A phenylalanine near the N terminus of a bacterial addiction module antidote protein lay at the heart of the site, surrounded by framework and loop residues of a nanobody. Every structure and outcome described here was computed, and none was measured.

Target sequence: MRKRKFRTFDEFEVEYYKKHPEELKSYIEVALEEFQKDGDERAFLAAIAVAAKVRGGVSKLSKQTGLNRENLYRSFFKSDPRLSNFVKIINSLGISLRIA

Starting nanobody: EVQLVESGGGLVQPGGSLRLSCAASGFTVSKSTMYWVRQAPGKGLEWVSEITGRKGITKYPDSVKGRFTISRDNAKNTLYLQMNSLRPEDTAVYYCAKKDYSGPDYGSVDRGQGTLVTVSS

Co-folded model of the target and the binder:
Amino acid sequence: MRKRKFRTFDEFEVEYYKKHPEELKSYIEVALEEFQKDGDERAFLAAIAVAAKVRGGVSKLSKQTGLNRENLYRSFFKSDPRLSNFVKIINSLGISLRIA
Amino acid sequence: EVQLVESGGGLVQPGGSLRLSCAASGFTVSKSTMYWVRQAPGKGLEWVSEITGRKGITKYPDSVKGRFTISRDNAKNTLYLQMNSLRPEDTAVYYCAKKDYSGPDYGSVDRGQGTLVTVSS
């Protein structure tokens, strides 16, 4: 059986959360819970990338965090971002980390 | 190897119901982001549902909200789409899809061969 893919199916989550911005926080919360259980960093960073695209994209995030585009690219598409960069990114997206 | 096999399509009258199944192998459905996507004749792709995470959080576009229900059976590693109150505009090939995080970006999904649903009197 040949492998079957849709190659450019990255717009659904962005389109959905642009229409339903109030659900974006819960989306990230679920992604974090799954990451804590399975350690799948790429899945979690993909969710953060969706949030960035919803909230104005890489250019806005670069301005707000002071991180250049290369550092932001590494944070979304390379493993193991620096903790300080991650914190700057989520703060810029309006996401607050709390101890339960 | 990821494999997705859709079934359960067929001919149904307007107002009718149909349940699609997607047998999955090579990965765990309950740990994945899963979608149902459809393509009507001569049209582009339209997503119709998503289920994600161990909690099974579901999402639907307005066009099907309240009529379609995505679900899964984790023991059988199988995804379902329950379609109620079917309309002629729901006629399409329906695909089961799995988010693929292994590429250079997050834009691709694995999919099956599709199953045809025809809603017609």
């Amino acid at each position: 059986m040949r492998k079957r893919k849709f190659r450019t199916f990255d717009e659904f989550e962005v389109e959905y959360y642009k229409k339903h911005p109030e659900e974006l926080k819960s989306y990230i919360e679920v992604a974090l819970e799954e990451f804590q259980k399975d350690g799948d960093e790429r899945a979690f960073l993909a969710a953060i990338a969706v949030a960035a695209k919803v909230r104005g994209g890489v250019s806005k995030l670069s301005k707000q965090t002071g991180l250049n585009r290369e550092n932001l690219y590494r944070s979304f598409f390379k493993s193991d971002p620096r903790l300080s960069n991650f914190v700057k990114i989520i703060n810029s997206l309006g996401i607050s980390l709390r101890i339960a | 190897e990821v494999q997705l096999v859709e079934s359960g399509g067929g001919l149904v009258q307007p107002g009718g119901s149909l349940r699609l199944s997607c047998a999955a192998s090579g990965f765990t459905v309950s740990k994945s982001t899963m979608y149902w996507v459809r393509q009507a004749p001569g049209k582009g792709l339209e997503w119709v549902s998503e289920i994600t995470g161990r909690k099974g959080i579901t999402k639907y576009p307005d066009s099907v909200k309240g009529r379609f229900t995505i679900s899964r059976d984790n023991a059988k590693n199988t995804l379902y789409l329950q379609m109620n109150s079917l309309r002629p505009e729901d006629t399409a090939v329906y695909y089961c899809a799995k988010k693929d995080y292994s590429g250079p970006d997050y834009g691709s999904v694995d999919r099956g061969q599709g199953t045809l649903v025809t809603v017609s009197s």

Numbering is sequential along each chain and follows no antibody scheme. That phenylalanine, Phe9, formed an aromatic patch with the target's Phe6 and Phe12. The binder's CDR2 reached the helix bearing Val30 and Glu33, while CDR3 met the helix bearing Arg42 and the target's N-terminal strand. Each variant was made from the current lead and compared with it.

The first variant, Ile57Leu in CDR2, was predicted to bind about as tightly as the start. Leucine rested against the target's Val30, which isoleucine had only grazed, but binder residues 35 and 50 lost touch with the target's Phe12. The substitution was not kept.

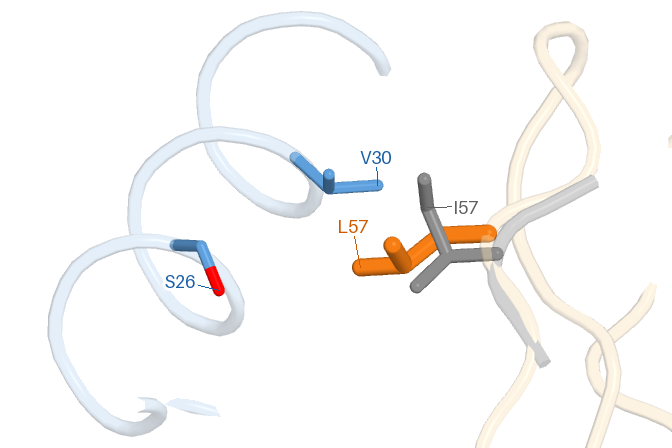
Ile57Leu, with the old side chain in gray, the new one in orange and the target's Ser26 and Val30 in blue. Only one of the repeated predictions is pictured each time, with dashes for its possible hydrogen bonds; some don't hold up in repeat predictions, and the text doesn't count them.

Pairing Tyr106Phe with Asp110Asn in CDR3 left predicted binding essentially unchanged. Phenylalanine kept the contacts around the target's Ala46 and Phe77 but had no hydroxyl to bond to the backbone of Phe76. Asparagine gave up a salt bridge to the target's Lys5. Neither polar interaction seemed essential, and the start remained the current lead.

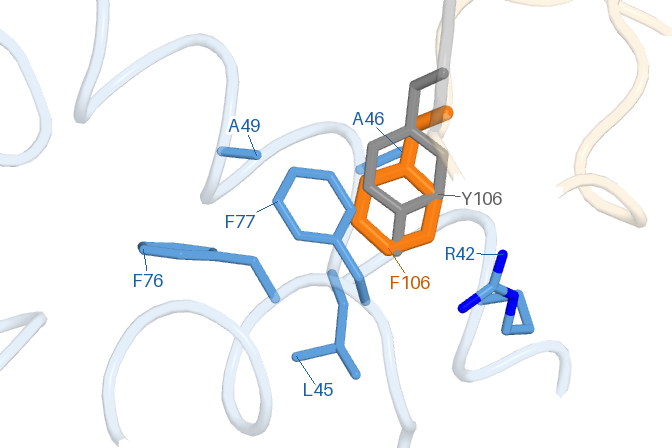
Tyr106Phe among the target's Arg42, Leu45, Ala46, Ala49, Phe76 and Phe77.

Thr52Met with Tyr106Met gave a better predicted binder, and both were carried forward. In CDR2, where threonine had made no lasting contact, the longer methionine reached the target's Tyr27, Val30 and Ala31. The binder's Met106 covered less than tyrosine had, retaining the target's Ala46 and Phe77. The new nonpolar packing at 52 was the likelier benefit, although neither substitution was tested alone.

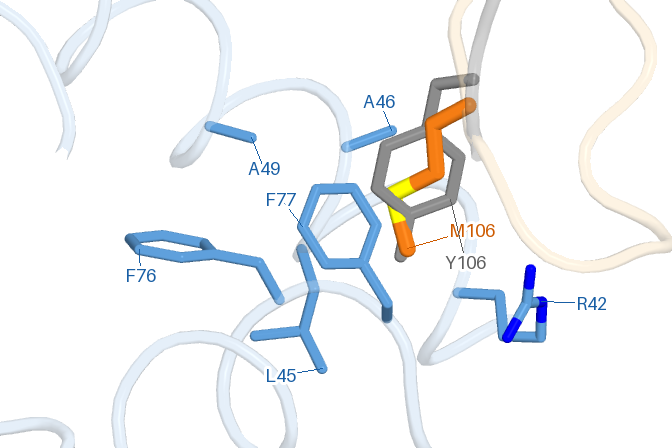
Tyr106Met beside target residues including Ala46, Phe76 and Phe77.

The variant combining Tyr35Leu and Met106Tyr was predicted to bind more tightly and became the current lead. In CDR1, Tyr35 had touched the target's Phe9 and Phe12 and hydrogen-bonded to Glu13, whereas leucine only brushed Phe9. The restored Tyr106 lay against the target's Ala46 and Phe77 and bonded to the Ala46 backbone. The contacts did not explain why this trade was favorable.

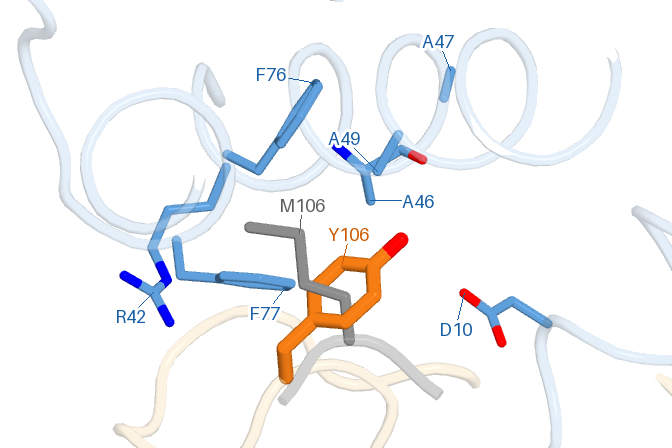
Met106Tyr with target residues including Arg42, Ala46 and Phe77.

Val109Trp, in CDR3, made a poorer predicted binder and was dropped. Valine had fitted against both Phe6 and Phe9 of the target, but tryptophan met only Phe9. The indole was probably too bulky to sit as valine did beside the target's strand.

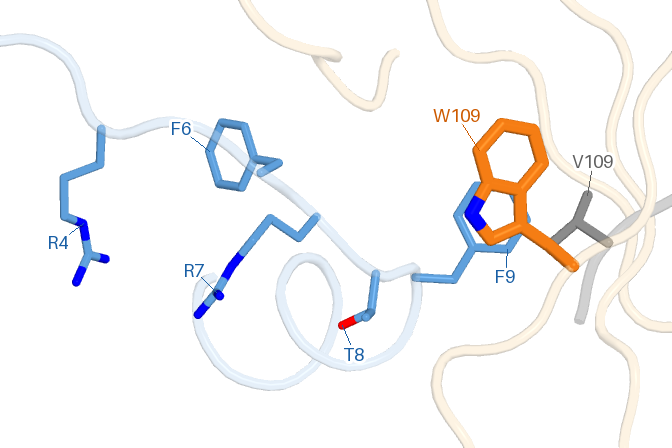
Val109Trp alongside the target's N-terminal segment, including Phe6 and Phe9.

With Asp100Trp and Ser102Asp, the nanobody was predicted to bind far more weakly, and neither was kept. In CDR3, Asp100 had held no persistent contact at this stage, and Ser102 had only skimmed the target's Arg42. The variant could not be placed reliably on the target, so no particular contact could be blamed.

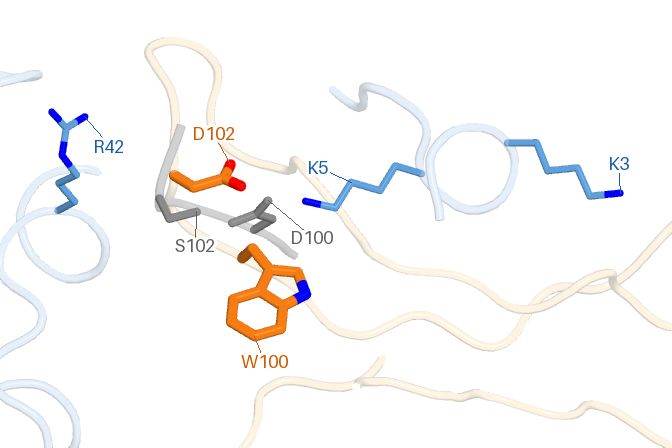
Asp100Trp and Ser102Asp, shown with the target's Lys3, Lys5 and Arg42.

Lys59Ile, in CDR2, was predicted to bind more tightly and was retained. Lysine had lain along the target's Tyr16 and Tyr17, hydrogen-bonding to the latter. Isoleucine lost that bond but kept both rings and added the target's Phe12 as the binder shifted. A branched hydrocarbon apparently suited this aromatic cluster better than a flexible, charged chain.

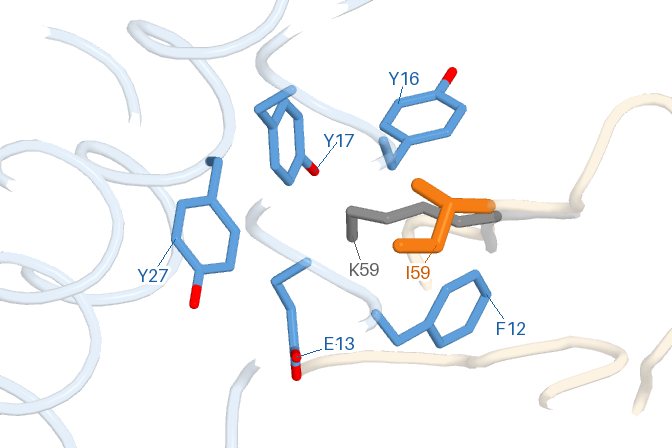
Lys59Ile facing target residues including Phe12, Tyr16 and Tyr17.

Lys99Val, in CDR3, produced a far poorer predicted binder and was discarded. Lysine had laid its chain against the target's Phe9, hydrogen-bonded to that residue's backbone and formed a salt bridge with Glu13. Short, uncharged valine did none of this, and the binder moved. This position seemed to need both the reach and the charge of lysine.

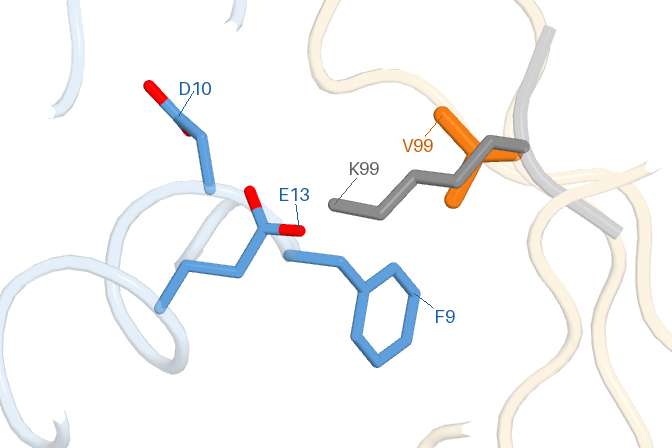
Lys99Val near the target's Phe9, Asp10 and Glu13.

A variant carrying Ile59Tyr and Gly107Arg was predicted to bind much more weakly and was set aside. Tyrosine hydrogen-bonded to the target's Tyr17 but left Phe12. In CDR3, arginine gained a salt bridge to the target's Asp10 while approaching its like-charged Lys53. The pose changed, and the binder's Lys99 lost its hold on the target's Phe9. Either substitution could have been responsible.

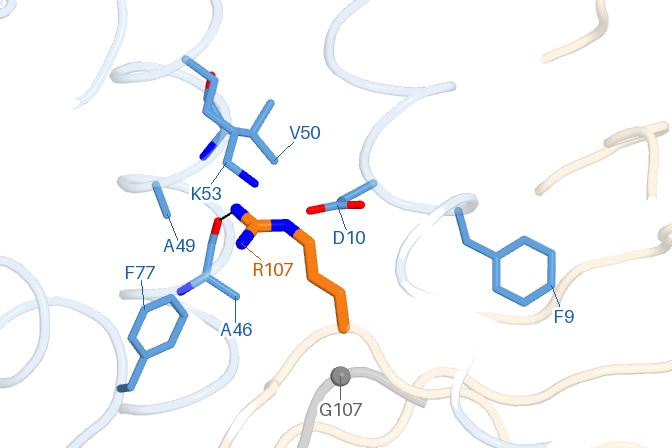
Gly107Arg amid target residues including Phe9, Asp10, Ala46 and Lys53.

Tyr101Val together with Gly107Ala gave a much poorer predicted binder, so the current lead stood. In CDR3, Val101 preserved contact with the target's Arg42, Ala43 and Ala46 but fell short of Phe9. Ala107 gained backbone hydrogen bonds to the target's Thr8 and Phe9, yet the binder's Lys99 again parted from Phe9. Both replacements of glycine coincided with that loss, suggesting that a side chain here displaced the loop, though neither was tested alone.

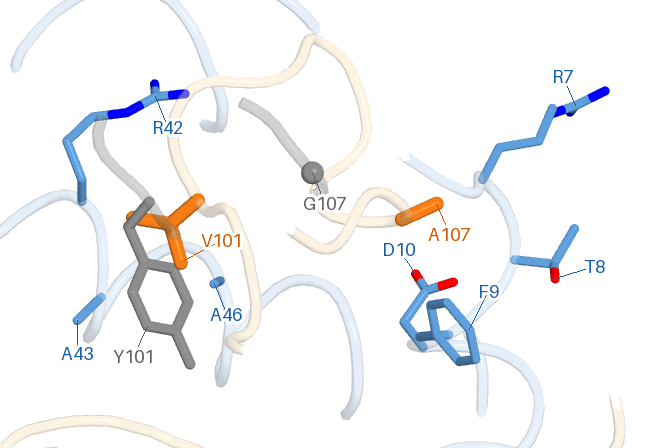
Tyr101Val and Gly107Ala with target residues including Thr8, Phe9 and Arg42.

Tyr106Val made no appreciable difference to predicted binding and was not adopted. By now the tyrosine leaned only on the target's Phe77, and valine did the same. A modest hydrophobic side chain appeared sufficient.

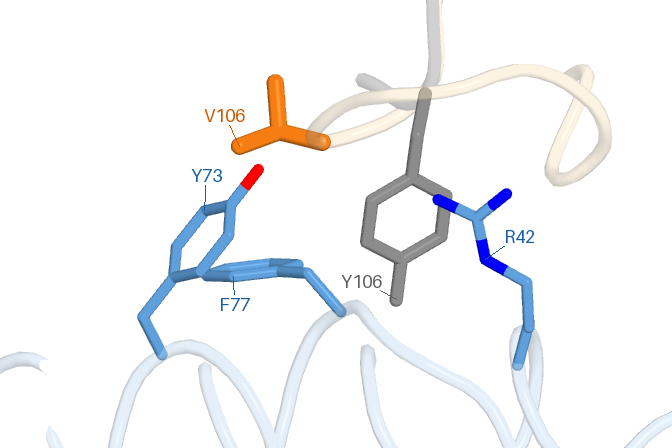
Tyr106Val, with the old binder laid onto the new pose, near the target's Arg42, Tyr73 and Phe77.

Ile57Leu, made this time in the current lead, yielded a better predicted binder and was kept. Both isomers touched the target's Tyr27 and Val30, but with leucine the binder's Met52 regained the target's Val30 and Ala31, and its Lys55 settled against the target's Glu33. The benefit may have depended on Met52, which was absent when the same substitution was neutral.

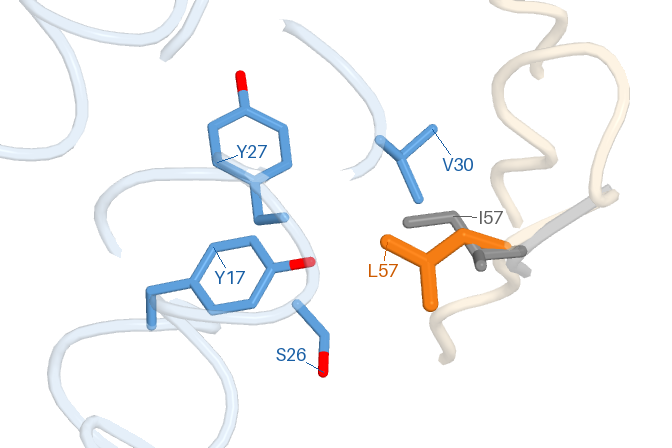
Ile57Leu beside the target's Tyr17, Ser26, Tyr27 and Val30.

Met52Arg plus Tyr101Thr was predicted to bind far more weakly and went no further. Arginine brought a charge to a nonpolar patch, keeping the target's Tyr27 but losing Val30 and Ala31. Threonine scarcely reached the target's Arg42, whereas tyrosine had spanned from that helix to Phe9. The binder's Lys99 and Gly103 also lost hydrogen bonds, and the cost could not be divided between the substitutions.

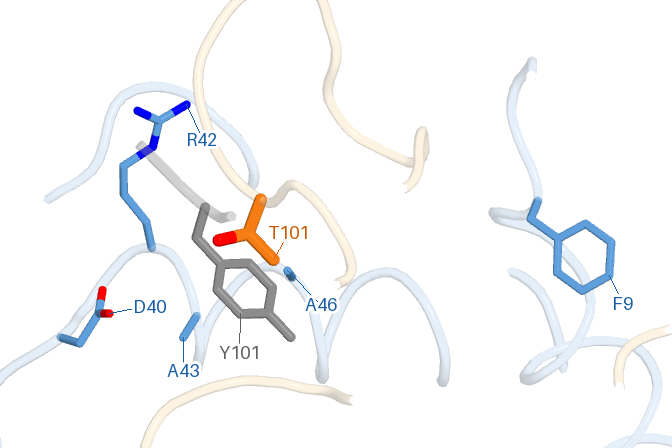
Tyr101Thr with the target's Phe9, Asp40, Arg42, Ala43 and Ala46.

Lys55Tyr and Ile59Val together made a far poorer predicted binder, and both were rejected. Tyrosine exchanged a salt bridge to the target's Glu33 for contact with Val30. Valine, one carbon smaller than isoleucine, held the target's Tyr16 but lost Phe12 and Tyr17. The missing charge pair and the thinner packing were both plausible causes.

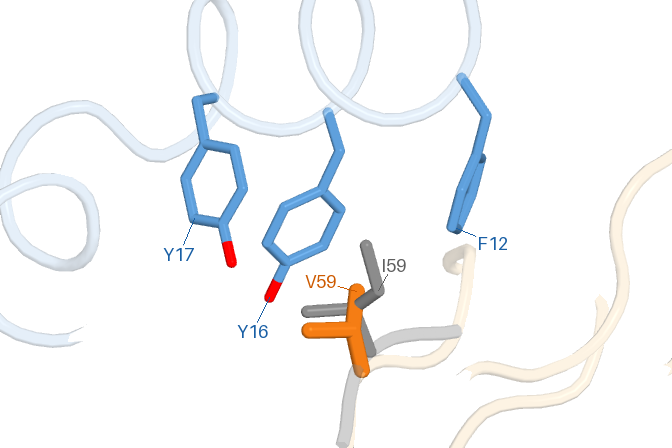
Ile59Val opposite the target's Phe12, Tyr16 and Tyr17.

The Val109Ile variant was predicted to bind about as well as the current lead, which stayed in place. Unlike tryptophan, isoleucine touched both Phe6 and Phe9 of the target. That packing may explain why it was tolerated despite losing the backbone hydrogen bond to Phe6.

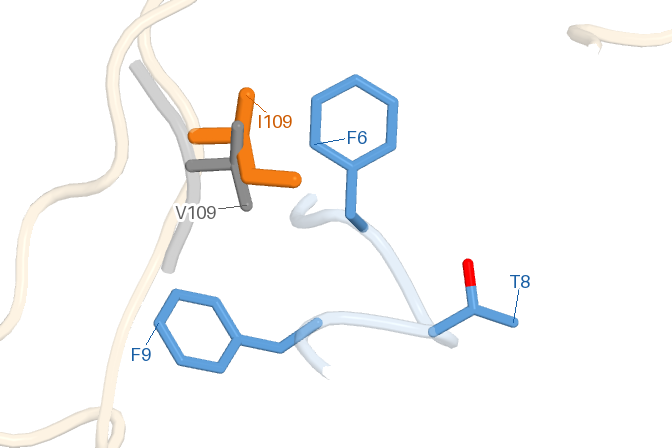
Val109Ile next to the target's Phe6, Thr8 and Phe9.

Lys55Arg left predicted binding much as it was and was not carried forward. Arginine preserved the salt bridge to the target's Glu33 while its chain moved onto Val30. Either positive side chain seemed to serve.

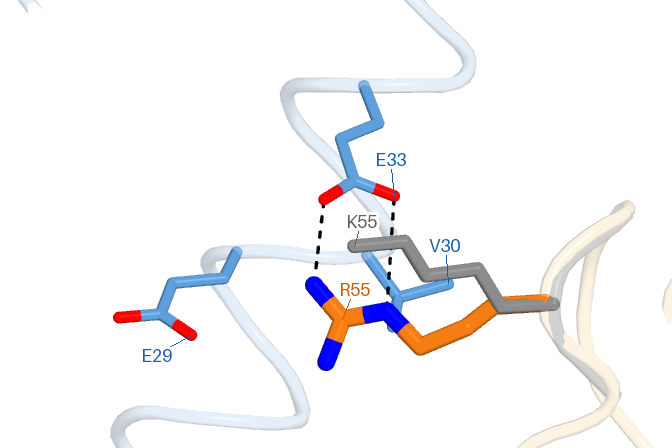
Lys55Arg near the target's Glu29, Val30 and Glu33.

The best design overall carried Tyr35Leu, Thr52Met, Ile57Leu and Lys59Ile. It was predicted to bind far more tightly than the start, with a confidently modelled interface.

Final nanobody: EVQLVESGGGLVQPGGSLRLSCAASGFTVSKSTMLWVRQAPGKGLEWVSEIMGRKGLTIYPDSVKGRFTISRDNAKNTLYLQMNSLRPEDTAVYYCAKKDYSGPDYGSVDRGQGTLVTVSS

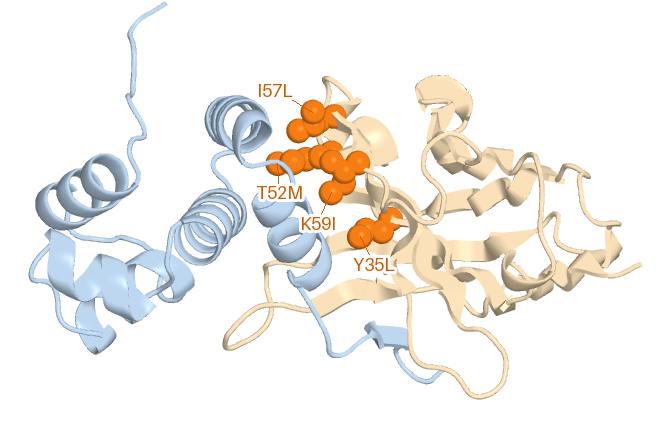
The final complex, with the target in pale blue, the binder in pale orange and the side chains that differ from the start as orange spheres.

Against this target, the predictions favored a nonpolar CDR2 surface: methionine at 52 and leucine at 57 over the target's Tyr27 and Val30, and isoleucine at 59 against its Phe12, Tyr16 and Tyr17. Beside that surface, the binder's Arg54 and a lysine or arginine at 55 paired with the target's Glu34 and Glu33. In CDR3, the favored residues converged on the target's Phe9: lysine at 99, which also paired with Glu13; tyrosine at 101, which also reached Arg42; and valine or isoleucine at 109, which also met Phe6. Position 106 accepted hydrophobic side chains of different sizes.

The predictions argued most directly against a short, uncharged residue at 99 and a bulky ring at 109. On the less certain evidence of paired substitutions, they also disfavored shrinking 59 or 101, placing tyrosine at 55 or 59, adding charge at 52, replacing the binder's Gly107, and combining tryptophan at 100 with aspartate at 102.